Refining a minibinder against a bacterial winged helix-turn-helix regulator

The target, a bacterial winged helix-turn-helix transcriptional regulator: MSGNVLNDKTLELIAERFRLLGDPVRLRLLQTLEAGELSVADLVAATGAAQASVSKHLQLLLRGGLVQRRRQGMFVYYSVADGRVFELCDVVCGSLTAYLERELEQLGGHAGGDGEGRTPGHHDQGNG

The starting binder, 67 residues long: MSEEVRAALERLRAAMEERGINPEPFASEIAAFGRFLEEMFGDEVEEMDPEDLFDEFLNFRELNFGQ

In silico complex, binder last:
Amino acid sequence: MSGNVLNDKTLELIAERFRLLGDPVRLRLLQTLEAGELSVADLVAATGAAQASVSKHLQLLLRGGLVQRRRQGMFVYYSVADGRVFELCDVVCGSLTAYLERELEQLGGHAGGDGEGRTPGHHDQGNG
Amino acid sequence: MSEEVRAALERLRAAMEERGINPEPFASEIAAFGRFLEEMFGDEVEEMDPEDLFDEFLNFRELNFGQ
Repeated sequence: MSGNVLNDKTLELIAERFRLLGDPVRLRLLQTLEAGELSVADLVAATGAAQASVSKHLQLLLRGGLVQRRRQGMFVYYSVADGRVFELCDVVCGSLTAYLERELEQLGGHAGGDGEGRTPGHHDQGNG
Repeated sequence: MSEEVRAALERLRAAMEERGINPEPFASEIAAFGRFLEEMFGDEVEEMDPEDLFDEFLNFRELNFGQ
């Protein structure tokens, strides 16, 4: 139940937010940051992305308000600015999981159950 | 090196000086950072304010010089 029609300005802001999330490296950076703040070196190690790529993605996330930073001495630490981003990702992950499970059933071709009876009740909430 | 990157490095040096950090000992690191900025940001470097440049320099140092 959406409830409300969004004006053009709000739709543009929402689209921009989704563009920020529309990159696997940025999603991995956010996922890595979920447990707490990390330095750039930690983020490079966790993502496996080139250092130039990590730096540019962090700048985008900073400007978009999904990440914040704190300087301590000659080091910079990054953290998630708005934890609601993970709620959004959980919803998308759950939807993707359901789609993939349906695709696997179709590839099996021999599954005894109809897809309807296989709503996985999947506790996708236990893992994104 | 582009003029945009050269101007950004001057902004970086100024930001270091405002924090009481002499840029001279970091000259080689700043030069390497300039090549990184050109490769990574190109013209977008014009949009980086001095505080962003300083923090990106610190990140670059951590990754490339272990500092």

The site on the target spans helical residues (Val40, Ala41, Gln51, Ala52, Ser55, Lys56, Gln59, Arg63), strand residues (Arg69, Arg71, Phe75, Val76, Tyr78) and loop residues (Ser39, Gly73, Met74). The binder meets it mainly through helix 4, with further contacts from helices 2 and 3. All structures and binding effects here are computed, and none has been tested by experiment. Each round makes replacements in the binder and compares the result with the reference, the best design so far.

1. Leu58 to Phe. This helix 4 leucine packs against the target's Arg71, Met74 and Val76. The predicted effect is strongly negative. No reliable bound arrangement emerges, so the new contacts cannot be read, but the ring may be too bulky for the space.

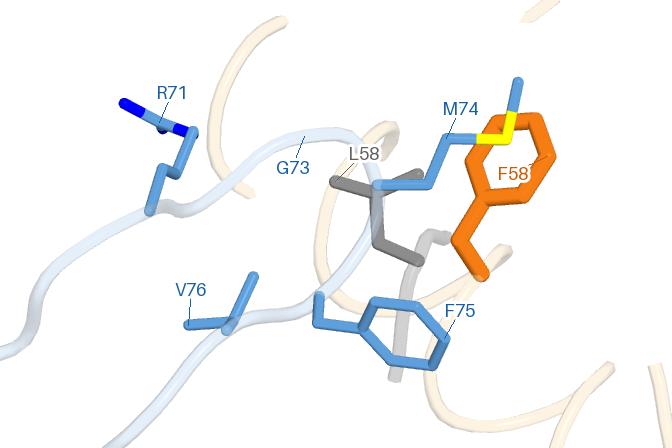
Leu58 to Phe near target Arg71, Met74 and Val76, with the old side chain gray, the new one orange and target residues blue. The close-ups each come from a single predicted structure, whose polar contacts are dashed; the description keeps to bonds found in a majority of the models.

2. Met40 to Phe. In helix 2, the methionine rests on target Ala52. The variant is a better predicted binder and becomes the reference. Phe40 keeps that contact and adds a backbone hydrogen bond with target Lys56, so the gain may come from how the helix sits more than from the ring itself.

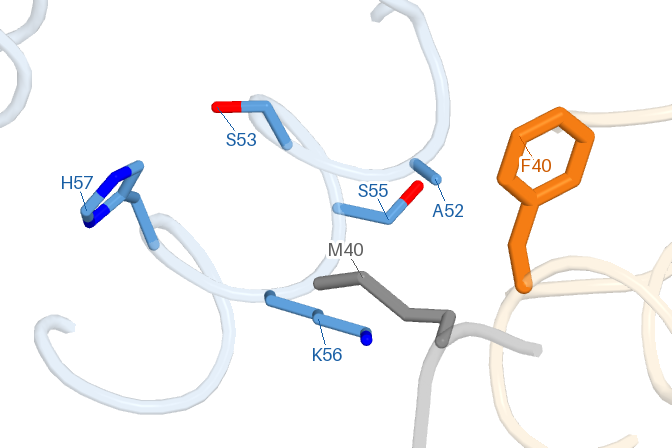
Met40 to Phe beside target Ala52, Ser55 and Lys56.

3. Glu51 to Asp and Asn59 to Gln, both in helix 4. Glu51 forms a salt bridge with target Arg71, while Asn59 touches target Val40 and hydrogen-bonds to target Tyr78. The pair is predicted to be deleterious. The shorter Asp51 hardly reaches the arginine. The new glutamine keeps its predecessor's contacts and adds target Val76, but binder Glu56 and Leu63 each lose a contact. Either replacement could be responsible.

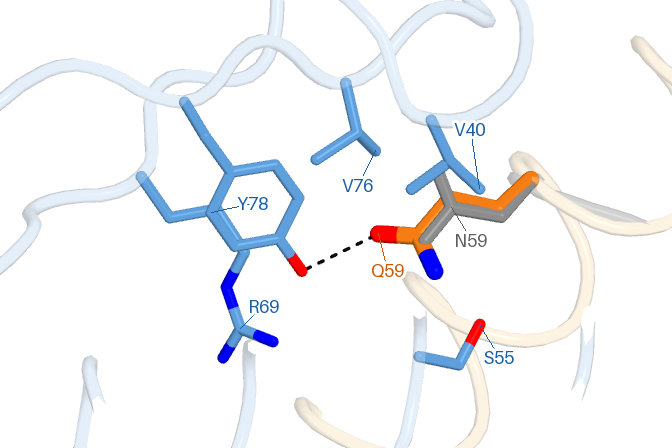
Asn59 to Gln among target Val40, Val76 and Tyr78.

4. Asn22 to Asp. This loop residue has no lasting contact with the target. The replacement is predicted to be neutral and is not kept. The aspartate also stays clear, so its charge probably has little to act on.

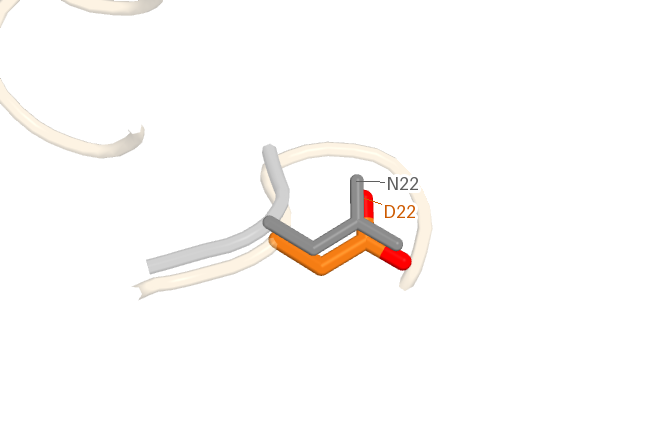
Asn22 to Asp, with no target residue near enough to draw.

5. Phe36 to Thr. The helix 2 ring lies against target Gln51 and Ala52. The result is a much poorer predicted binder. Threonine holds neither contact, presumably because it is too short to span the gap.

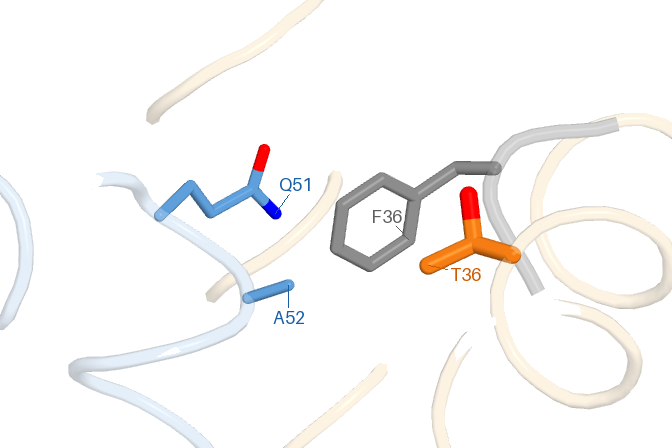
Phe36 to Thr opposite target Gln51 and Ala52.

6. Glu62 to Gly. From helix 4, the glutamate hydrogen-bonds to target Ser39 and packs against target Ala41 and Phe75. The predicted effect is strongly negative. Without a side chain these contacts vanish, and the flexibility of glycine may also loosen the helix.

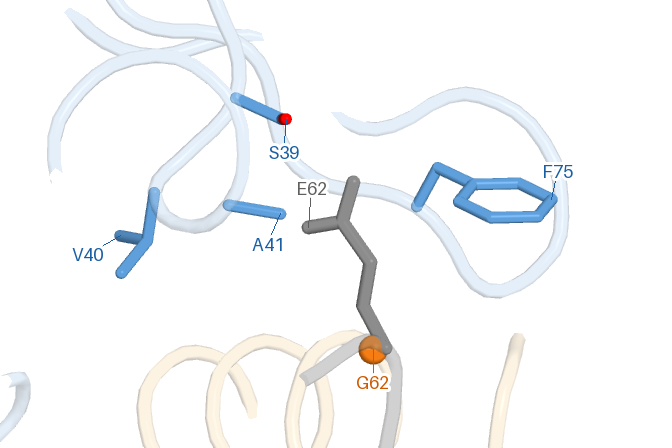
Glu62 to Gly near target Ser39, Ala41 and Phe75.

7. Phe36 to Leu. The ring covering target Gln51 and Ala52 gives way to a branched hydrophobic side chain. This is predicted to be highly deleterious. Leucine only grazes target Gln51. Together with round 5, this suggests that the position needs the reach and flat face of a ring.

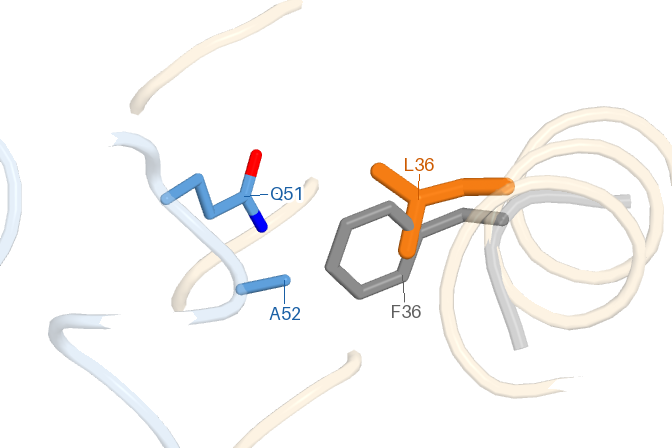
Phe36 to Leu opposite target Gln51 and Ala52.

8. Glu56 to Tyr. This helix 4 glutamate hydrogen-bonds to target Ser55 and Gln59. The variant is a poorer predicted binder. Tyrosine lies against both residues and target Lys56 but makes neither hydrogen bond, and binder Leu58 loses touch with target Arg71. Added packing seems a poor exchange for polar bonds here.

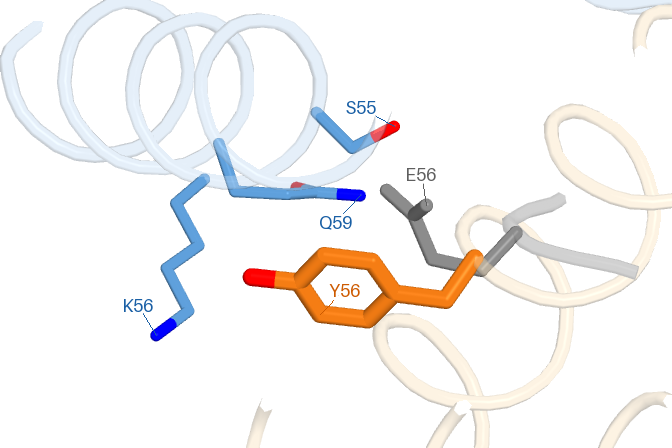
Glu56 to Tyr beside target Ser55, Lys56 and Gln59.

9. Phe36 to Tyr and Phe40 to Asn. Phe36 contacts target Gln51 and Ala52; Phe40 contacts target Ala52 and has the backbone bond with target Lys56. The predicted effect is positive, and both enter the reference. Tyr36 keeps the ring's packing and adds a hydrogen bond to target Gln51, while Asn40 preserves both contacts of its position. Binder Glu56 and Leu63 each lose a contact. The new bond may help, but the two replacements cannot be credited separately.

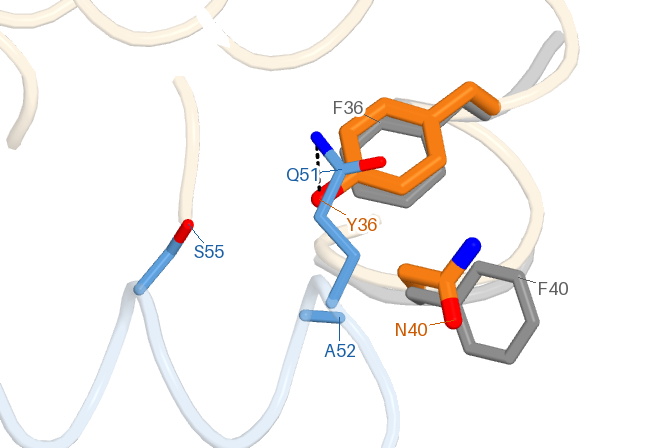
Phe36 to Tyr and Phe40 to Asn near target Gln51, Ala52 and Ser55.

10. Glu51 to Leu. The glutamate pairs with target Arg71. Predicted binding is essentially unchanged, and the reference stands. Leucine scarcely meets the arginine, so this salt bridge appears dispensable, perhaps because exposed ion pairs gain little over contact with water.

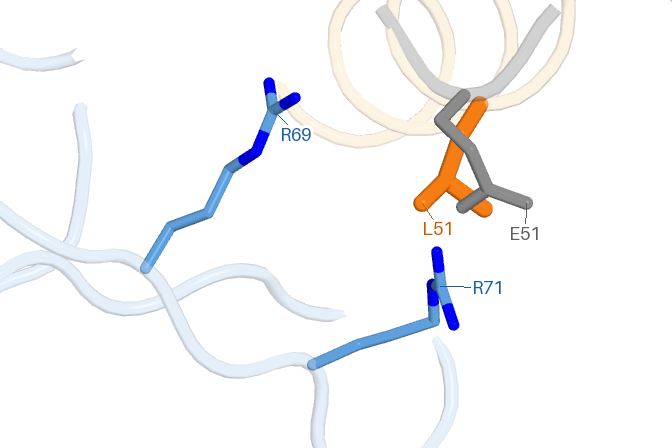
Glu51 to Leu near target Arg69 and Arg71.

11. Leu58 to Ile and Leu63 to Ala. In the current reference, Leu58 touches target Met74 and Val76, and Leu63, further along helix 4, touches target Ala41, Val44 and Gln51. The combination is a far poorer predicted binder. Ile58 keeps those contacts and adds target Phe75, but Ala63 only brushes target Gln51. Other contacts shift, with binder Tyr36 losing its hydrogen bond and binder Phe54 leaving target Arg71. Lost packing at 63 and altered shape at 58 are both plausible causes.

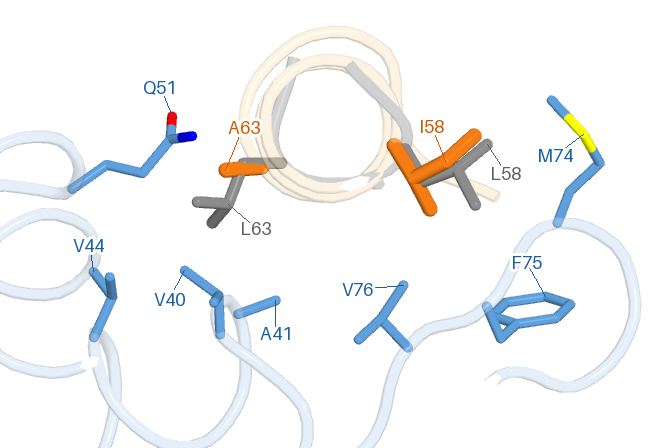
Leu58 to Ile and Leu63 to Ala, with target Ala41, Val44, Gln51, Met74, Phe75 and Val76.

12. Arg61 to Tyr. This helix 4 arginine makes only glancing contact with target Met74. The replacement is predicted to be strongly deleterious. Tyrosine settles onto the methionine, while binder Phe26 loses its contact there. The two rings may compete, although the contacts hardly explain so large a drop.

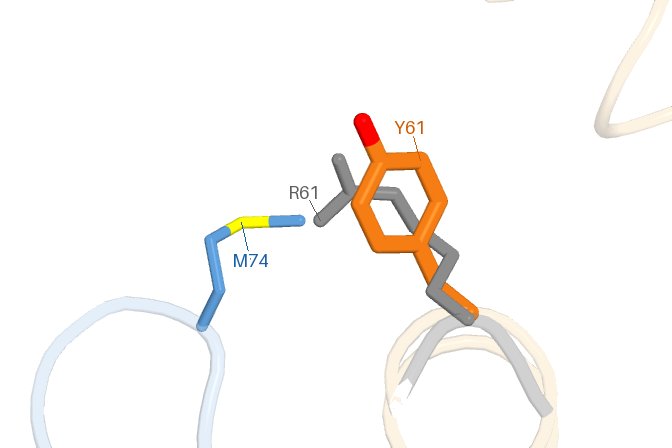
Arg61 to Tyr beside target Met74.

13. Met48 to Tyr. Sitting in the loop before helix 4, the methionine just reaches target Gln59. The change is predicted to be beneficial and joins the reference. Tyrosine packs against the glutamine, probably offering its amide a broad, flat surface. The gain comes even though binder Tyr36 loses its hydrogen bond to target Gln51.

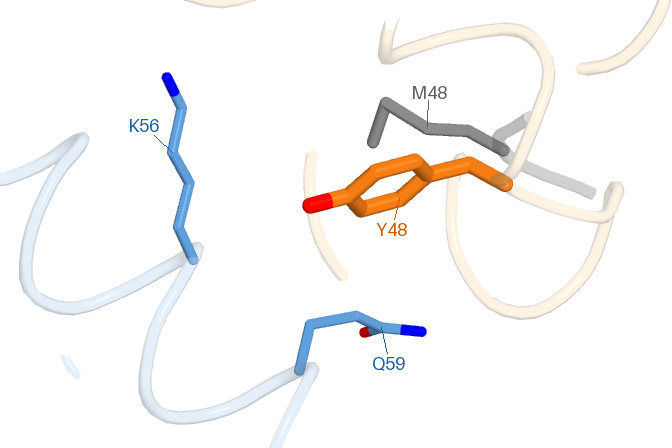
Met48 to Tyr near target Lys56 and Gln59.

14. Leu58 to Ile, this time alone. In this reference the leucine contacts target Arg71, Met74 and Val76. The predicted effect is strongly negative. Isoleucine retains only the methionine. Binder Phe41 gains a contact, but binder Phe26 and Asp55 each lose one, and Asn59 loses its hydrogen bond to target Tyr78. Since the two side chains are isomers, shape is the likely cause: branching next to the backbone seems to unsettle helix 4. This replacement could also account for round 11.

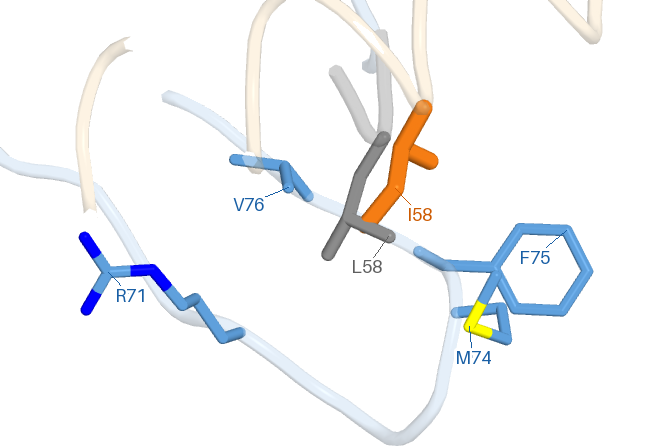
Leu58 to Ile among target Arg71, Met74 and Val76.

15. Asp52 to Trp and Glu56 to Tyr. In helix 4, Asp52 forms a salt bridge with target Arg69 and a hydrogen bond with target Gln59, while Glu56 bonds to target Ser55. The design is a much poorer predicted binder. Trp52 lies against target Gln59 and Arg63, and Tyr56 against target Ser55, Lys56 and Gln59. Binder Glu51 picks up target Arg69, but binder Tyr48 loses target Gln59. The rings probably crowd a patch better served by polar bonds, though the tryptophan's share is not isolated.

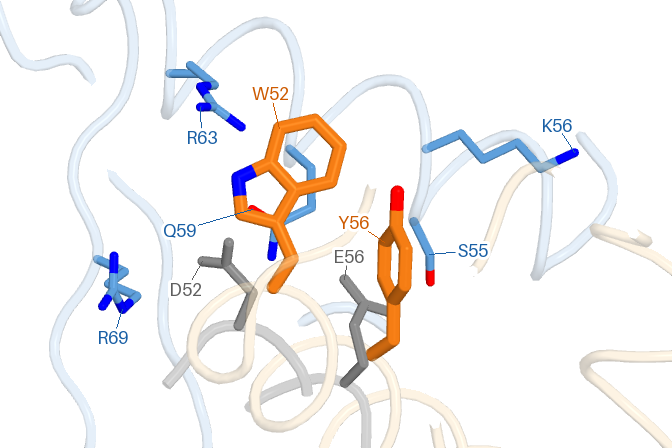
Asp52 to Trp and Glu56 to Tyr near target Ser55, Gln59, Arg63 and Arg69.

16. Glu44 to Arg and Leu58 to Phe. Glu44, in helix 3, pairs with target Lys56; Leu58 sits against target Arg71, Met74 and Val76. Together they are predicted to be highly deleterious. Arg44, now carrying the same charge as the lysine, makes no stable contact. Phe58 keeps only the methionine, and binder Asn59 loses its bond to target Tyr78, with a few new contacts forming elsewhere. Phe58 alone was enough for a large predicted loss in round 1, so the cost of the charge reversal is uncertain.

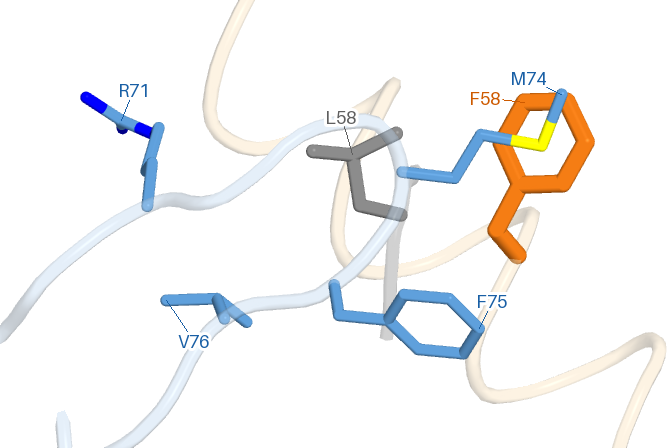
Leu58 to Phe among target Arg71, Met74 and Val76.

17. Asn40 to Tyr and Asn59 to Asp. Asn40 touches target Ala52 and has the backbone bond with target Lys56; Asn59 touches target Val40 and bonds to target Tyr78. The predicted effect is neutral, and neither is retained. All these contacts survive, and Asp59 also packs against the target tyrosine. Both positions seem to tolerate these residues, unless opposing effects cancel.

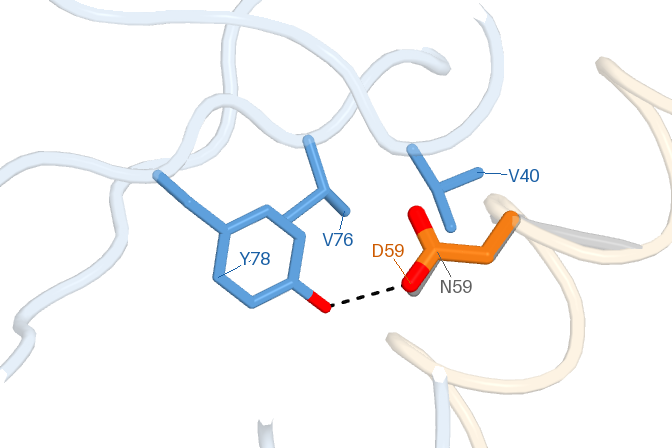
Asn59 to Asp near target Val40, Val76 and Tyr78.

18. Leu63 to Val. The leucine contacts target Ala41, Val44 and Gln51. The variant is a better predicted binder and becomes the reference. Valine gives up target Val44 and gains target Val40 while keeping the other two, suggesting that a compact hydrophobic group nests more closely here.

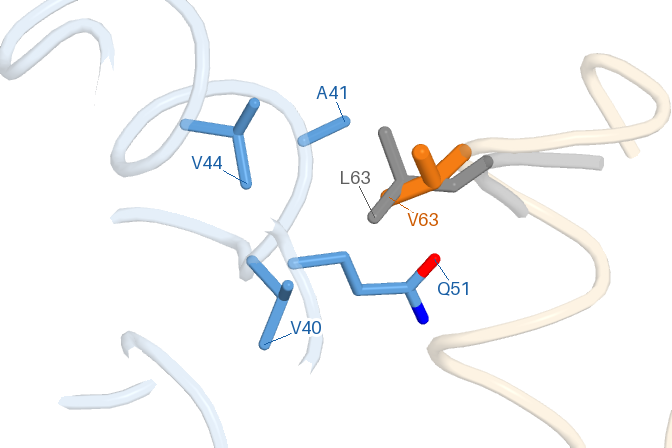
Leu63 to Val among target Val40, Ala41, Val44 and Gln51.

The best design overall is that of round 18, which carries Tyr36, Asn40, Tyr48 and Val63. It is a far better predicted binder than the start, and its interface is modeled with confidence.

Final sequence: MSEEVRAALERLRAAMEERGINPEPFASEIAAFGRYLEENFGDEVEEYDPEDLFDEFLNFREVNFGQ

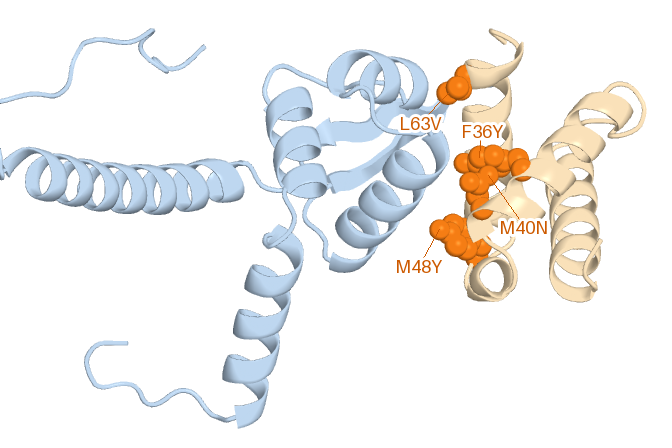
The final complex, with the target pale blue, the binder pale orange and side chains that differ from the start as orange spheres.

For this target, the predictions favor a binder whose helix 4 combines closely fitted hydrophobic residues with polar bonds. They favor leucine at 58 against target Arg71, Met74 and Val76, valine at 63 against target Val40 and Ala41, and glutamate at 62 beside target Ser39. The favored design also keeps Glu56 bonded to target Ser55, Asn59 bonded to target Tyr78, and acidic residues at 44, 52 and 55 facing target Lys56, Arg69 and Arg71, although those salt bridges were not tested individually.

Outside that helix, the predictions favor an aromatic ring at binder position 36 over target Gln51 and Ala52, and tyrosine at 48 against target Gln59. Position 40 appears to accept varied side chains that preserve the backbone bond with target Lys56, and positions 22 and 51 each tolerate a change of charge. The predictions argue against isoleucine or phenylalanine at 58, threonine or leucine at 36, glycine at 62, and tyrosine at 56 or 61, where extra packing comes at the expense of existing contacts.